# Exploring a minibinder against a DUF4373 protein

The target is a DUF4373 domain-containing protein from Bacteroidaceae: MKSVISDNKIIPFLPCYNVRTSQLHETKVSDLKTVYGCNGYAVYDYIENEIFRTGNHSLYWCKNMLCRVADYWALSPEEVEKIVEYCIQVDLFNAELYTKYHILTSAEIRQQYNNAGFFMAVNS

The starting binder has 65 residues: MLYEIFSKMTSDELRVLRREAARAFRRLKKIPSGKLSDAQWDRQEYVFGSIGAVDFILDDRAAAA

Co-folded model of the target and the binder:
């Protein structure tokens, strides 16, 4: 949402809040790169950036979105599907929320949204 | 799964559901993200997933028409 951009006058210079609390997350991303290489990271990064671009804290996962990611990176939809399933399996994306609501999100993404909202509330 | 539940509804019912879900989502988005409780976050995720499921089903039905 455009309010995120307006609120983001400060966001390009965010505090280093998440670096220490993301150690497990960085290990999961490193393991993703080991298993699926550059393609694995590319798919994960695209989805994460799309979540933040829209400002919606998560992304509804469907075959329309699957094909969009696959087309963007010139990957087969089958490979994208396997990568996303791996991300869910290892909790890079929350498995319960995917099962219940078919959305991709994570504790790290929620934490980043909480930090942005807290920061803006303090400065308002 | 929301898709399985919503796929049994008529398109008119889905449009009503989507309108109510969108209203709820807009109300939650007015709350700064750092001030959302865990319950409000869970509700926001539910509502967002509902909108996504409805949109996917309606798009699929329109393509089949």

The site combines the target's loop residues from Gly55 to Cys62 with a largely hydrophobic patch around Leu97, Tyr101 and Ile103, and extends to Arg110 and Tyr113. The binder meets it mainly through helix 3. All structures and effects on binding are computed rather than measured, and may be mistaken.

Each mutant is made from, and compared with, the reference: the best design so far, initially the starting binder.

## 1. What does S33E do in the binder's loop?

Binder Ser33 rests against target Tyr113. Changing it to glutamate is predicted to be deleterious. No reliable pose emerges, so contacts cannot explain the result, though the longer, charged side chain may fit poorly here.

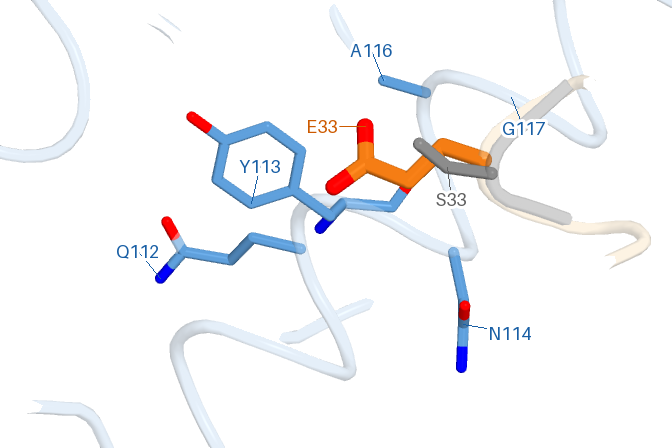
S33E is overlaid on the reference pose near target Tyr113 and Asn114, with the old side chain gray, the new one orange and target residues blue. Throughout, dashed lines are the polar contacts of just the one model drawn; the text follows the consensus of the predictions, so the two can differ.

## 2. How does G52L fare in helix 3?

Binder Gly52 only grazes target Tyr60. With leucine there, the mutant is less likely to bind, by the model. Its placement is uncertain, perhaps because the added bulk holds the helix away from the target.

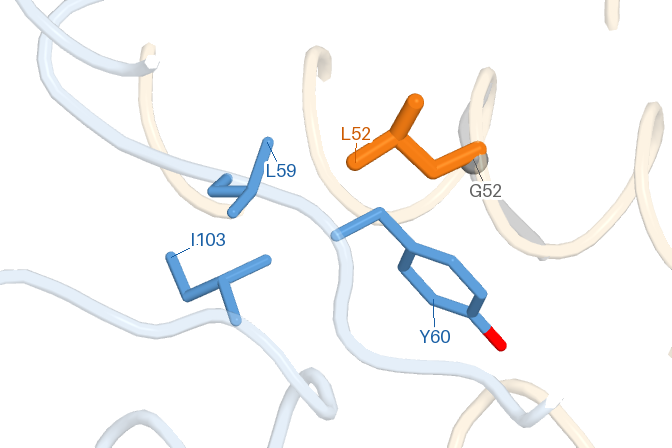
G52L is overlaid on the reference pose beside target Leu59, Tyr60 and Ile103.

## 3. What happens with F48L?

Binder Phe48 lies against target Asn56, His57, Ser58, Leu59 and Ile103. Leucine is predicted to diminish binding. The model finds no convincing complex, and the shorter, branched side chain may be unable to follow this surface.

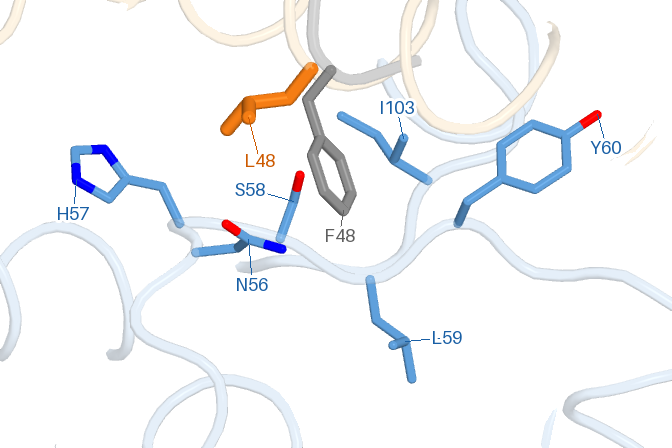
F48L is shown with target Asn56 through Tyr60 and Ile103.

## 4. What if E45F trades a charge for a ring?

Binder Glu45, in helix 3, touches target His57, Leu97, Tyr101 and Ile103. The change is predicted to boost binding greatly, and this mutant becomes the reference.

Phe45 keeps those neighbors and adds target Ser58 and Thr105. Elsewhere, binder Phe25 meets target Asn56, and binder Ser33 hydrogen-bonds to target His57. This largely hydrophobic patch probably suits a ring better than a carboxylate, which is costly to remove from water.

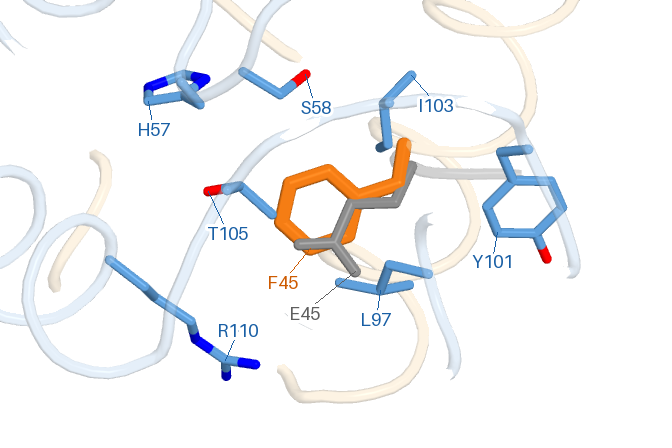
E45F appears among target His57, Leu97, Tyr101, Ile103 and Thr105.

## 5. How does the opposite swap, F56E, turn out?

Farther along helix 3, binder Phe56 contacts target Cys62 and Asn64. Glutamate is predicted to be beneficial, making E45F+F56E the reference.

Glu56 hydrogen-bonds to target Tyr60 and lies against both it and Cys62. Among other shifts, binder Ser33 moves its hydrogen bond from target His57 to Asn114, and binder Phe25 leaves target Asn56. The gain may come from giving the tyrosine a polar partner.

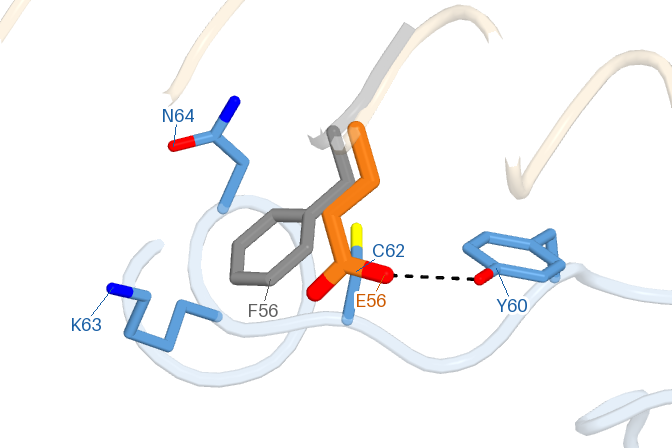
F56E is drawn with target Tyr60, Cys62, Lys63 and Asn64.

## 6. What is the effect of G49Y?

Binder Gly49, in helix 3, lightly brushes target Tyr60, Tyr101 and Ile103. By the model, the tyrosine mutant is far less likely to bind. It has no dependable pose, suggesting that the helix sits too close to admit a ring.

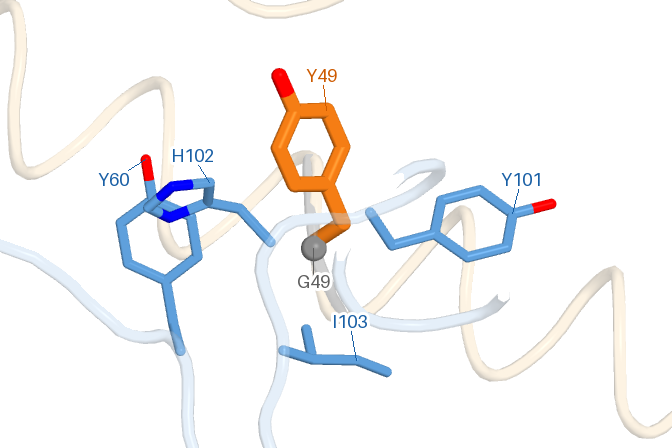
G49Y is shown beside target Tyr60, Tyr101 and Ile103.

## 7. Does the choice of ring matter in W41Y?

Binder Trp41, in helix 3, leans on target His57, Arg110 and Tyr113. Tyrosine is predicted to be strongly deleterious.

Tyr41 merely skims target Asn114. Binder Ser33 also loses its contact with target Tyr113 and its hydrogen bond to Asn114, while binder Gln44 stops packing against target His57. The smaller ring probably cannot span the surface that tryptophan covers.

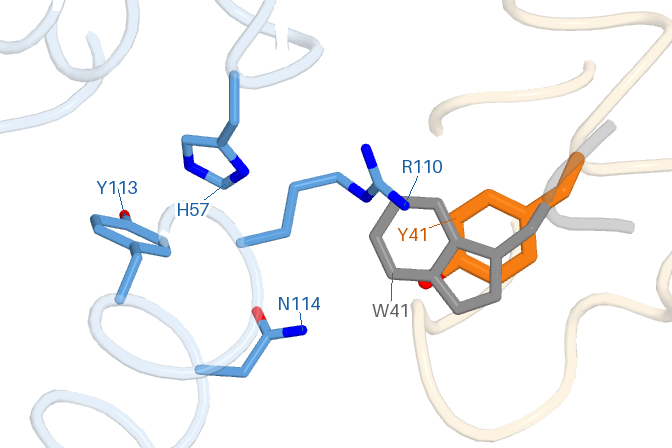
W41Y appears with target His57, Arg110, Tyr113 and Asn114.

## 8. What does M1E do at the binder's tip?

Binder Met1 has only a glancing contact with target Thr99. The change is predicted to be neutral and is not kept. Glu1 finds no lasting partner, so this end of the chain seems to contribute little.

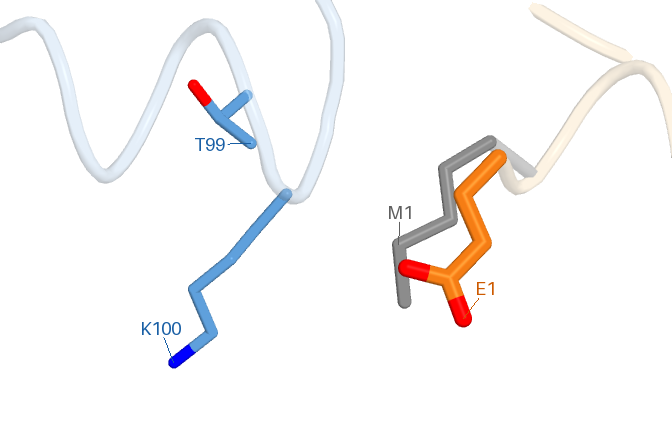
M1E is drawn near target Thr99 and Lys100.

## 9. How does G49V compare with the reference?

Valine replaces binder Gly49, which just reaches target Tyr60, Tyr101 and Ile103. This is predicted to diminish binding sharply. The model cannot place the mutant reliably, plausibly because valine crowds the gap and is poorly suited to helices.

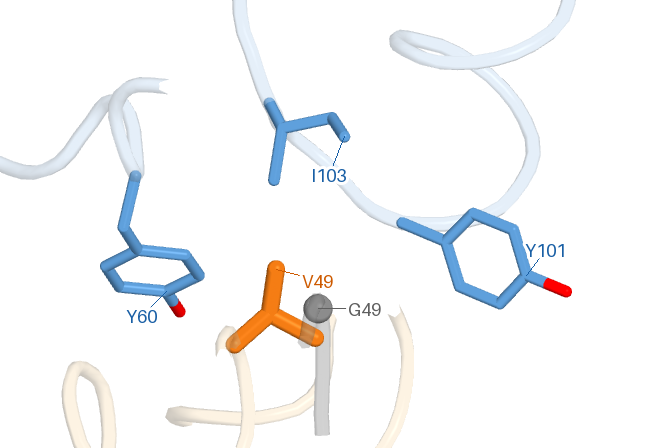
G49V is pictured with target Tyr60, Tyr101 and Ile103.

## 10. What does G52L do on top of E45F+F56E?

Binder Gly52 still makes only faint contact with target Tyr60. The mutant is much less likely to bind, by the model. Again no trustworthy pose appears, so the changes carried forward apparently make no room for leucine.

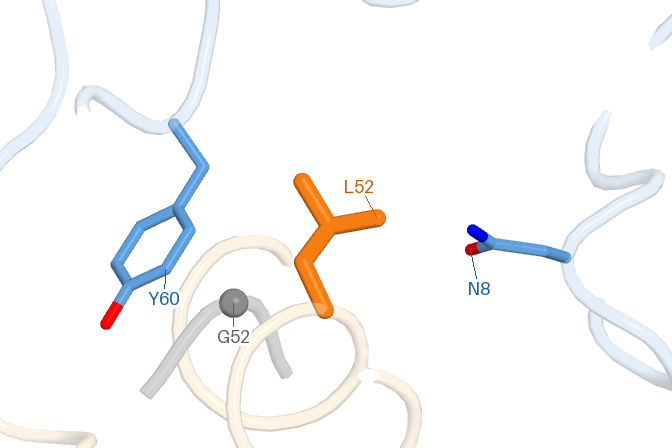
G52L is shown near target Asn8 and Tyr60.

## 11. What follows from F45I?

Binder Phe45 nestles among target His57, Leu97, Tyr101 and Ile103. Isoleucine is predicted to be highly deleterious.

Ile45 keeps these contacts except Ile103. Binder Asp42 loses a salt bridge to target Lys100, and binder Ser33 turns from target Asn114 to the backbone of Tyr113. Hydrophobicity alone seems insufficient without the ring's reach and flat face.

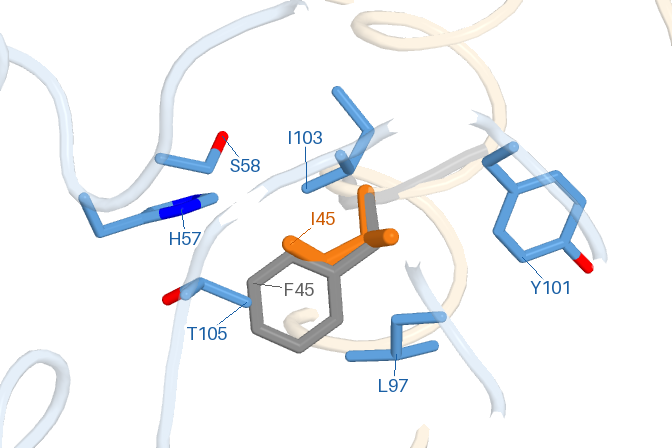
F45I appears among target His57, Leu97, Tyr101 and Ile103.

## 12. How does the site respond to F48M?

Binder Phe48 covers target Asn56 through Leu59, plus Ile103. The mutant is about as likely to bind, by the model, and phenylalanine stays. Met48 touches only target Asn56 and His57. Its length and flexibility may let it fit where leucine struggles, although leucine is tried on an earlier reference.

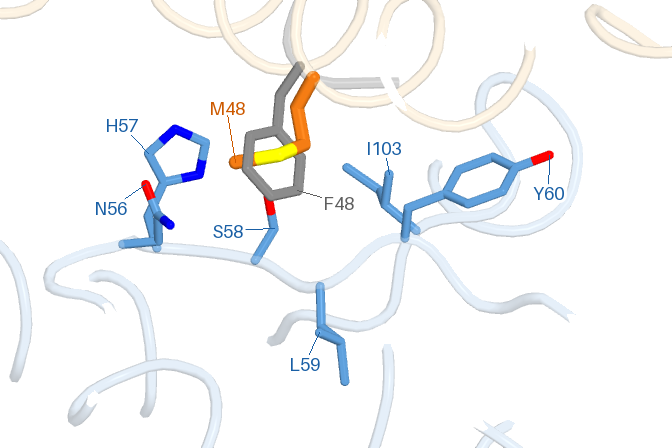
F48M is drawn with target Asn56 through Tyr60 and Ile103.

## 13. What does the added methyl of G49A do?

Binder Gly49 sits just within reach of target Tyr60, Tyr101 and Ile103. Alanine is predicted to diminish binding. Ala49 presses on target Tyr101, while binder Leu2 loses its contact with that ring. Together with the heavier penalties for valine and tyrosine, this suggests that space is too tight even for a methyl.

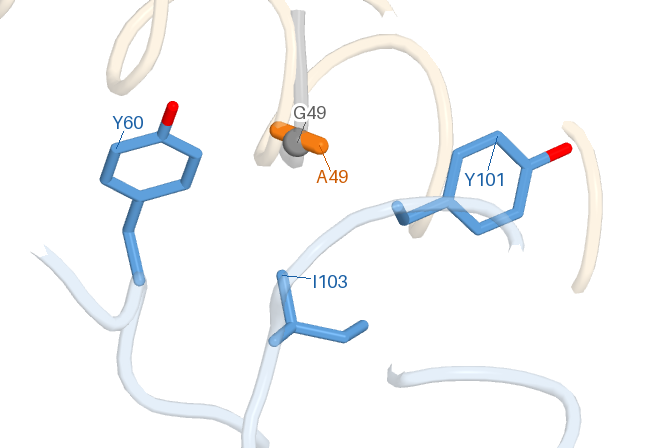
G49A is shown beside target Tyr60, Tyr101 and Ile103.

## 14. What happens when D60G removes a side chain?

Binder Asp60, late in helix 3, forms a salt bridge with target Lys63. The change is predicted to be neutral, so the reference stands. Gly60 makes no persistent target contact. The bridge may be worth little, as is common for ion pairs exposed to water.

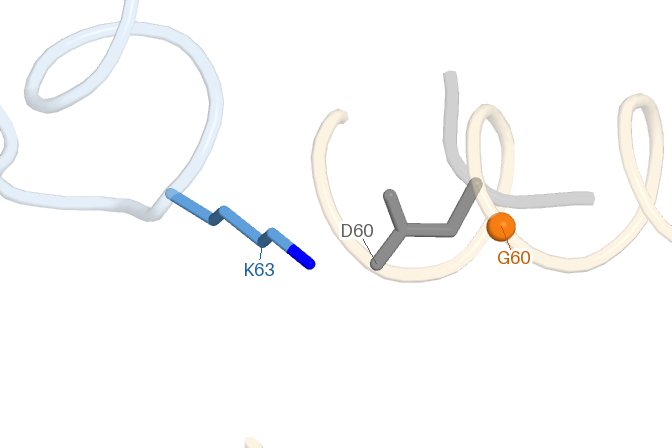
D60G is pictured with target Lys63.

## 15. Does G34S make a difference?

Binder Gly34, in a loop, brushes target Asn114. Serine leaves the design about equally likely to bind, by the model, and is not adopted. Its contact with Asn114 is just as faint, suggesting that the hydroxyl finds no useful partner.

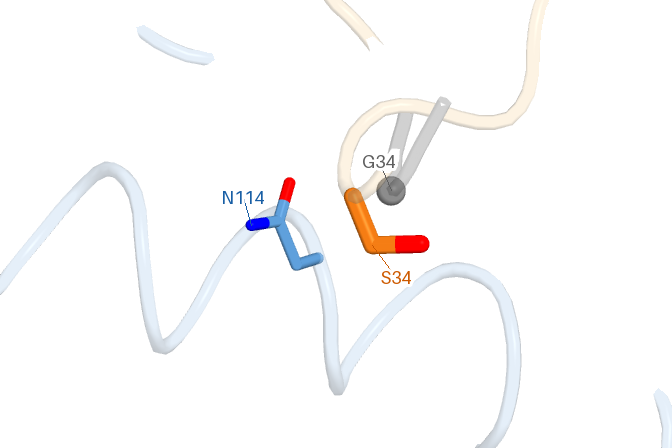
G34S appears next to target Asn114.

## 16. Where does A53V lead?

Binder Ala53, in helix 3, rests on target Tyr60. Valine is predicted to be neutral, and alanine remains.

The pose shifts, with Val53 keeping that contact and adding a backbone hydrogen bond to Tyr60. The binder gains packing around target Asn56, His57 and Ser58, but loses it at Tyr113 and between its own Gln44 and target His57. These effects may cancel.

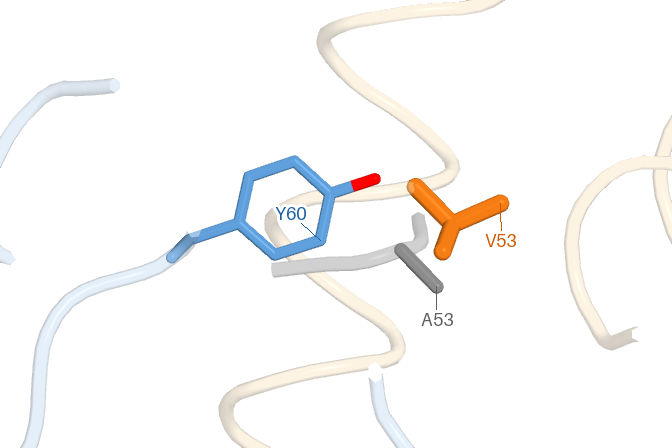
A53V is drawn beside target Tyr60.

## 17. What comes of introducing a charge with W41D?

Binder Trp41 spans target His57, Arg110 and Tyr113. By the model, the aspartate mutant is less likely to bind.

Asp41 forms a salt bridge with target Arg110. However, binder Lys29 loses its hydrogen bond to target Gly55, and binder Gln44 and Phe48 stop packing against target His57. The bridge may partly offset the missing ring, which would explain a milder penalty than tyrosine's.

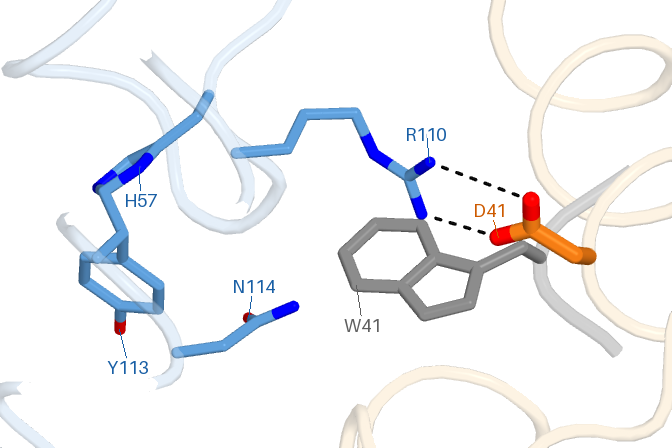
W41D is shown with target His57, Arg110, Tyr113 and Asn114.

## 18. How does Q44Y play out?

Binder Gln44, in helix 3, touches and hydrogen-bonds to target His57. Tyrosine is predicted to boost binding and joins the reference.

Tyr44 hydrogen-bonds to the backbone of target Asn56 and lies against Asn56 and His57. Binder Phe25 and Lys29 also engage Asn56, while packing at target Tyr113 and Asn114 is lost. A fuller hold on the target loop probably outweighs that loss.

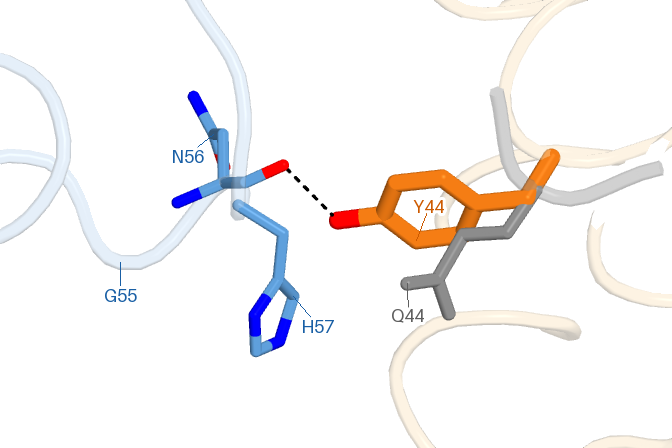
Q44Y appears with target Gly55, Asn56 and His57.

## 19. What does a smaller ring do in Y44H?

Binder Tyr44 lies on target Asn56 and His57 and hydrogen-bonds to the Asn56 backbone. Histidine is predicted to be neutral, so tyrosine stays. His44 retains the hydrogen bond without the packing, and binder Phe45 loses contact with target Thr105. The shared backbone bond may matter more than ring size.

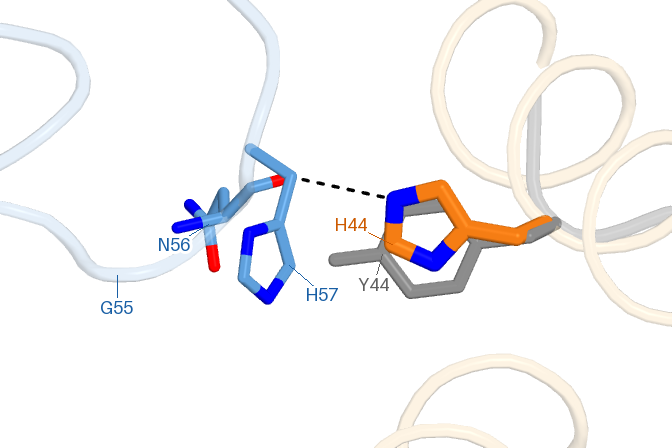
Y44H is drawn beside target Gly55, Asn56 and His57.

## Which design comes out on top?

The best is Q44Y+E45F+F56E, which by the model is far more likely to bind than the start and has a confidently predicted interface.

Its sequence is: MLYEIFSKMTSDELRVLRREAARAFRRLKKIPSGKLSDAQWDRYFYVFGSIGAVDEILDDRAAAA

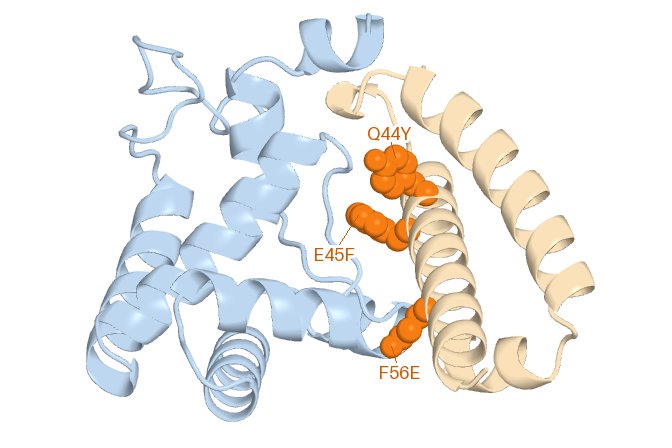
The whole complex shows the target in pale blue and the binder in pale orange, with the Q44Y+E45F+F56E side chains as orange spheres.

## What does this target want from a binder?

The predictions favor an interface carried by binder helix 3, with large aromatics at positions 45 and 41. Phe45 covers the patch of target Leu97, Tyr101 and Ile103, and Trp41 lies against target His57 and Arg110. At binder position 48, either phenylalanine or methionine suits the target loop.

They also favor well-placed hydrogen bonds: tyrosine or histidine at binder position 44 for the backbone of target Asn56, and glutamate at binder position 56 for target Tyr60.

Glycine fares best at binder positions 49 and 52, where the helix seems to pass close to the target. The predictions argue against added bulk there, and against glutamate at 33, tyrosine or aspartate at 41, glutamate or isoleucine at 45, and leucine at 48. Binder positions 1, 34, 53 and 60 tolerate the changes tried, with no predicted gain.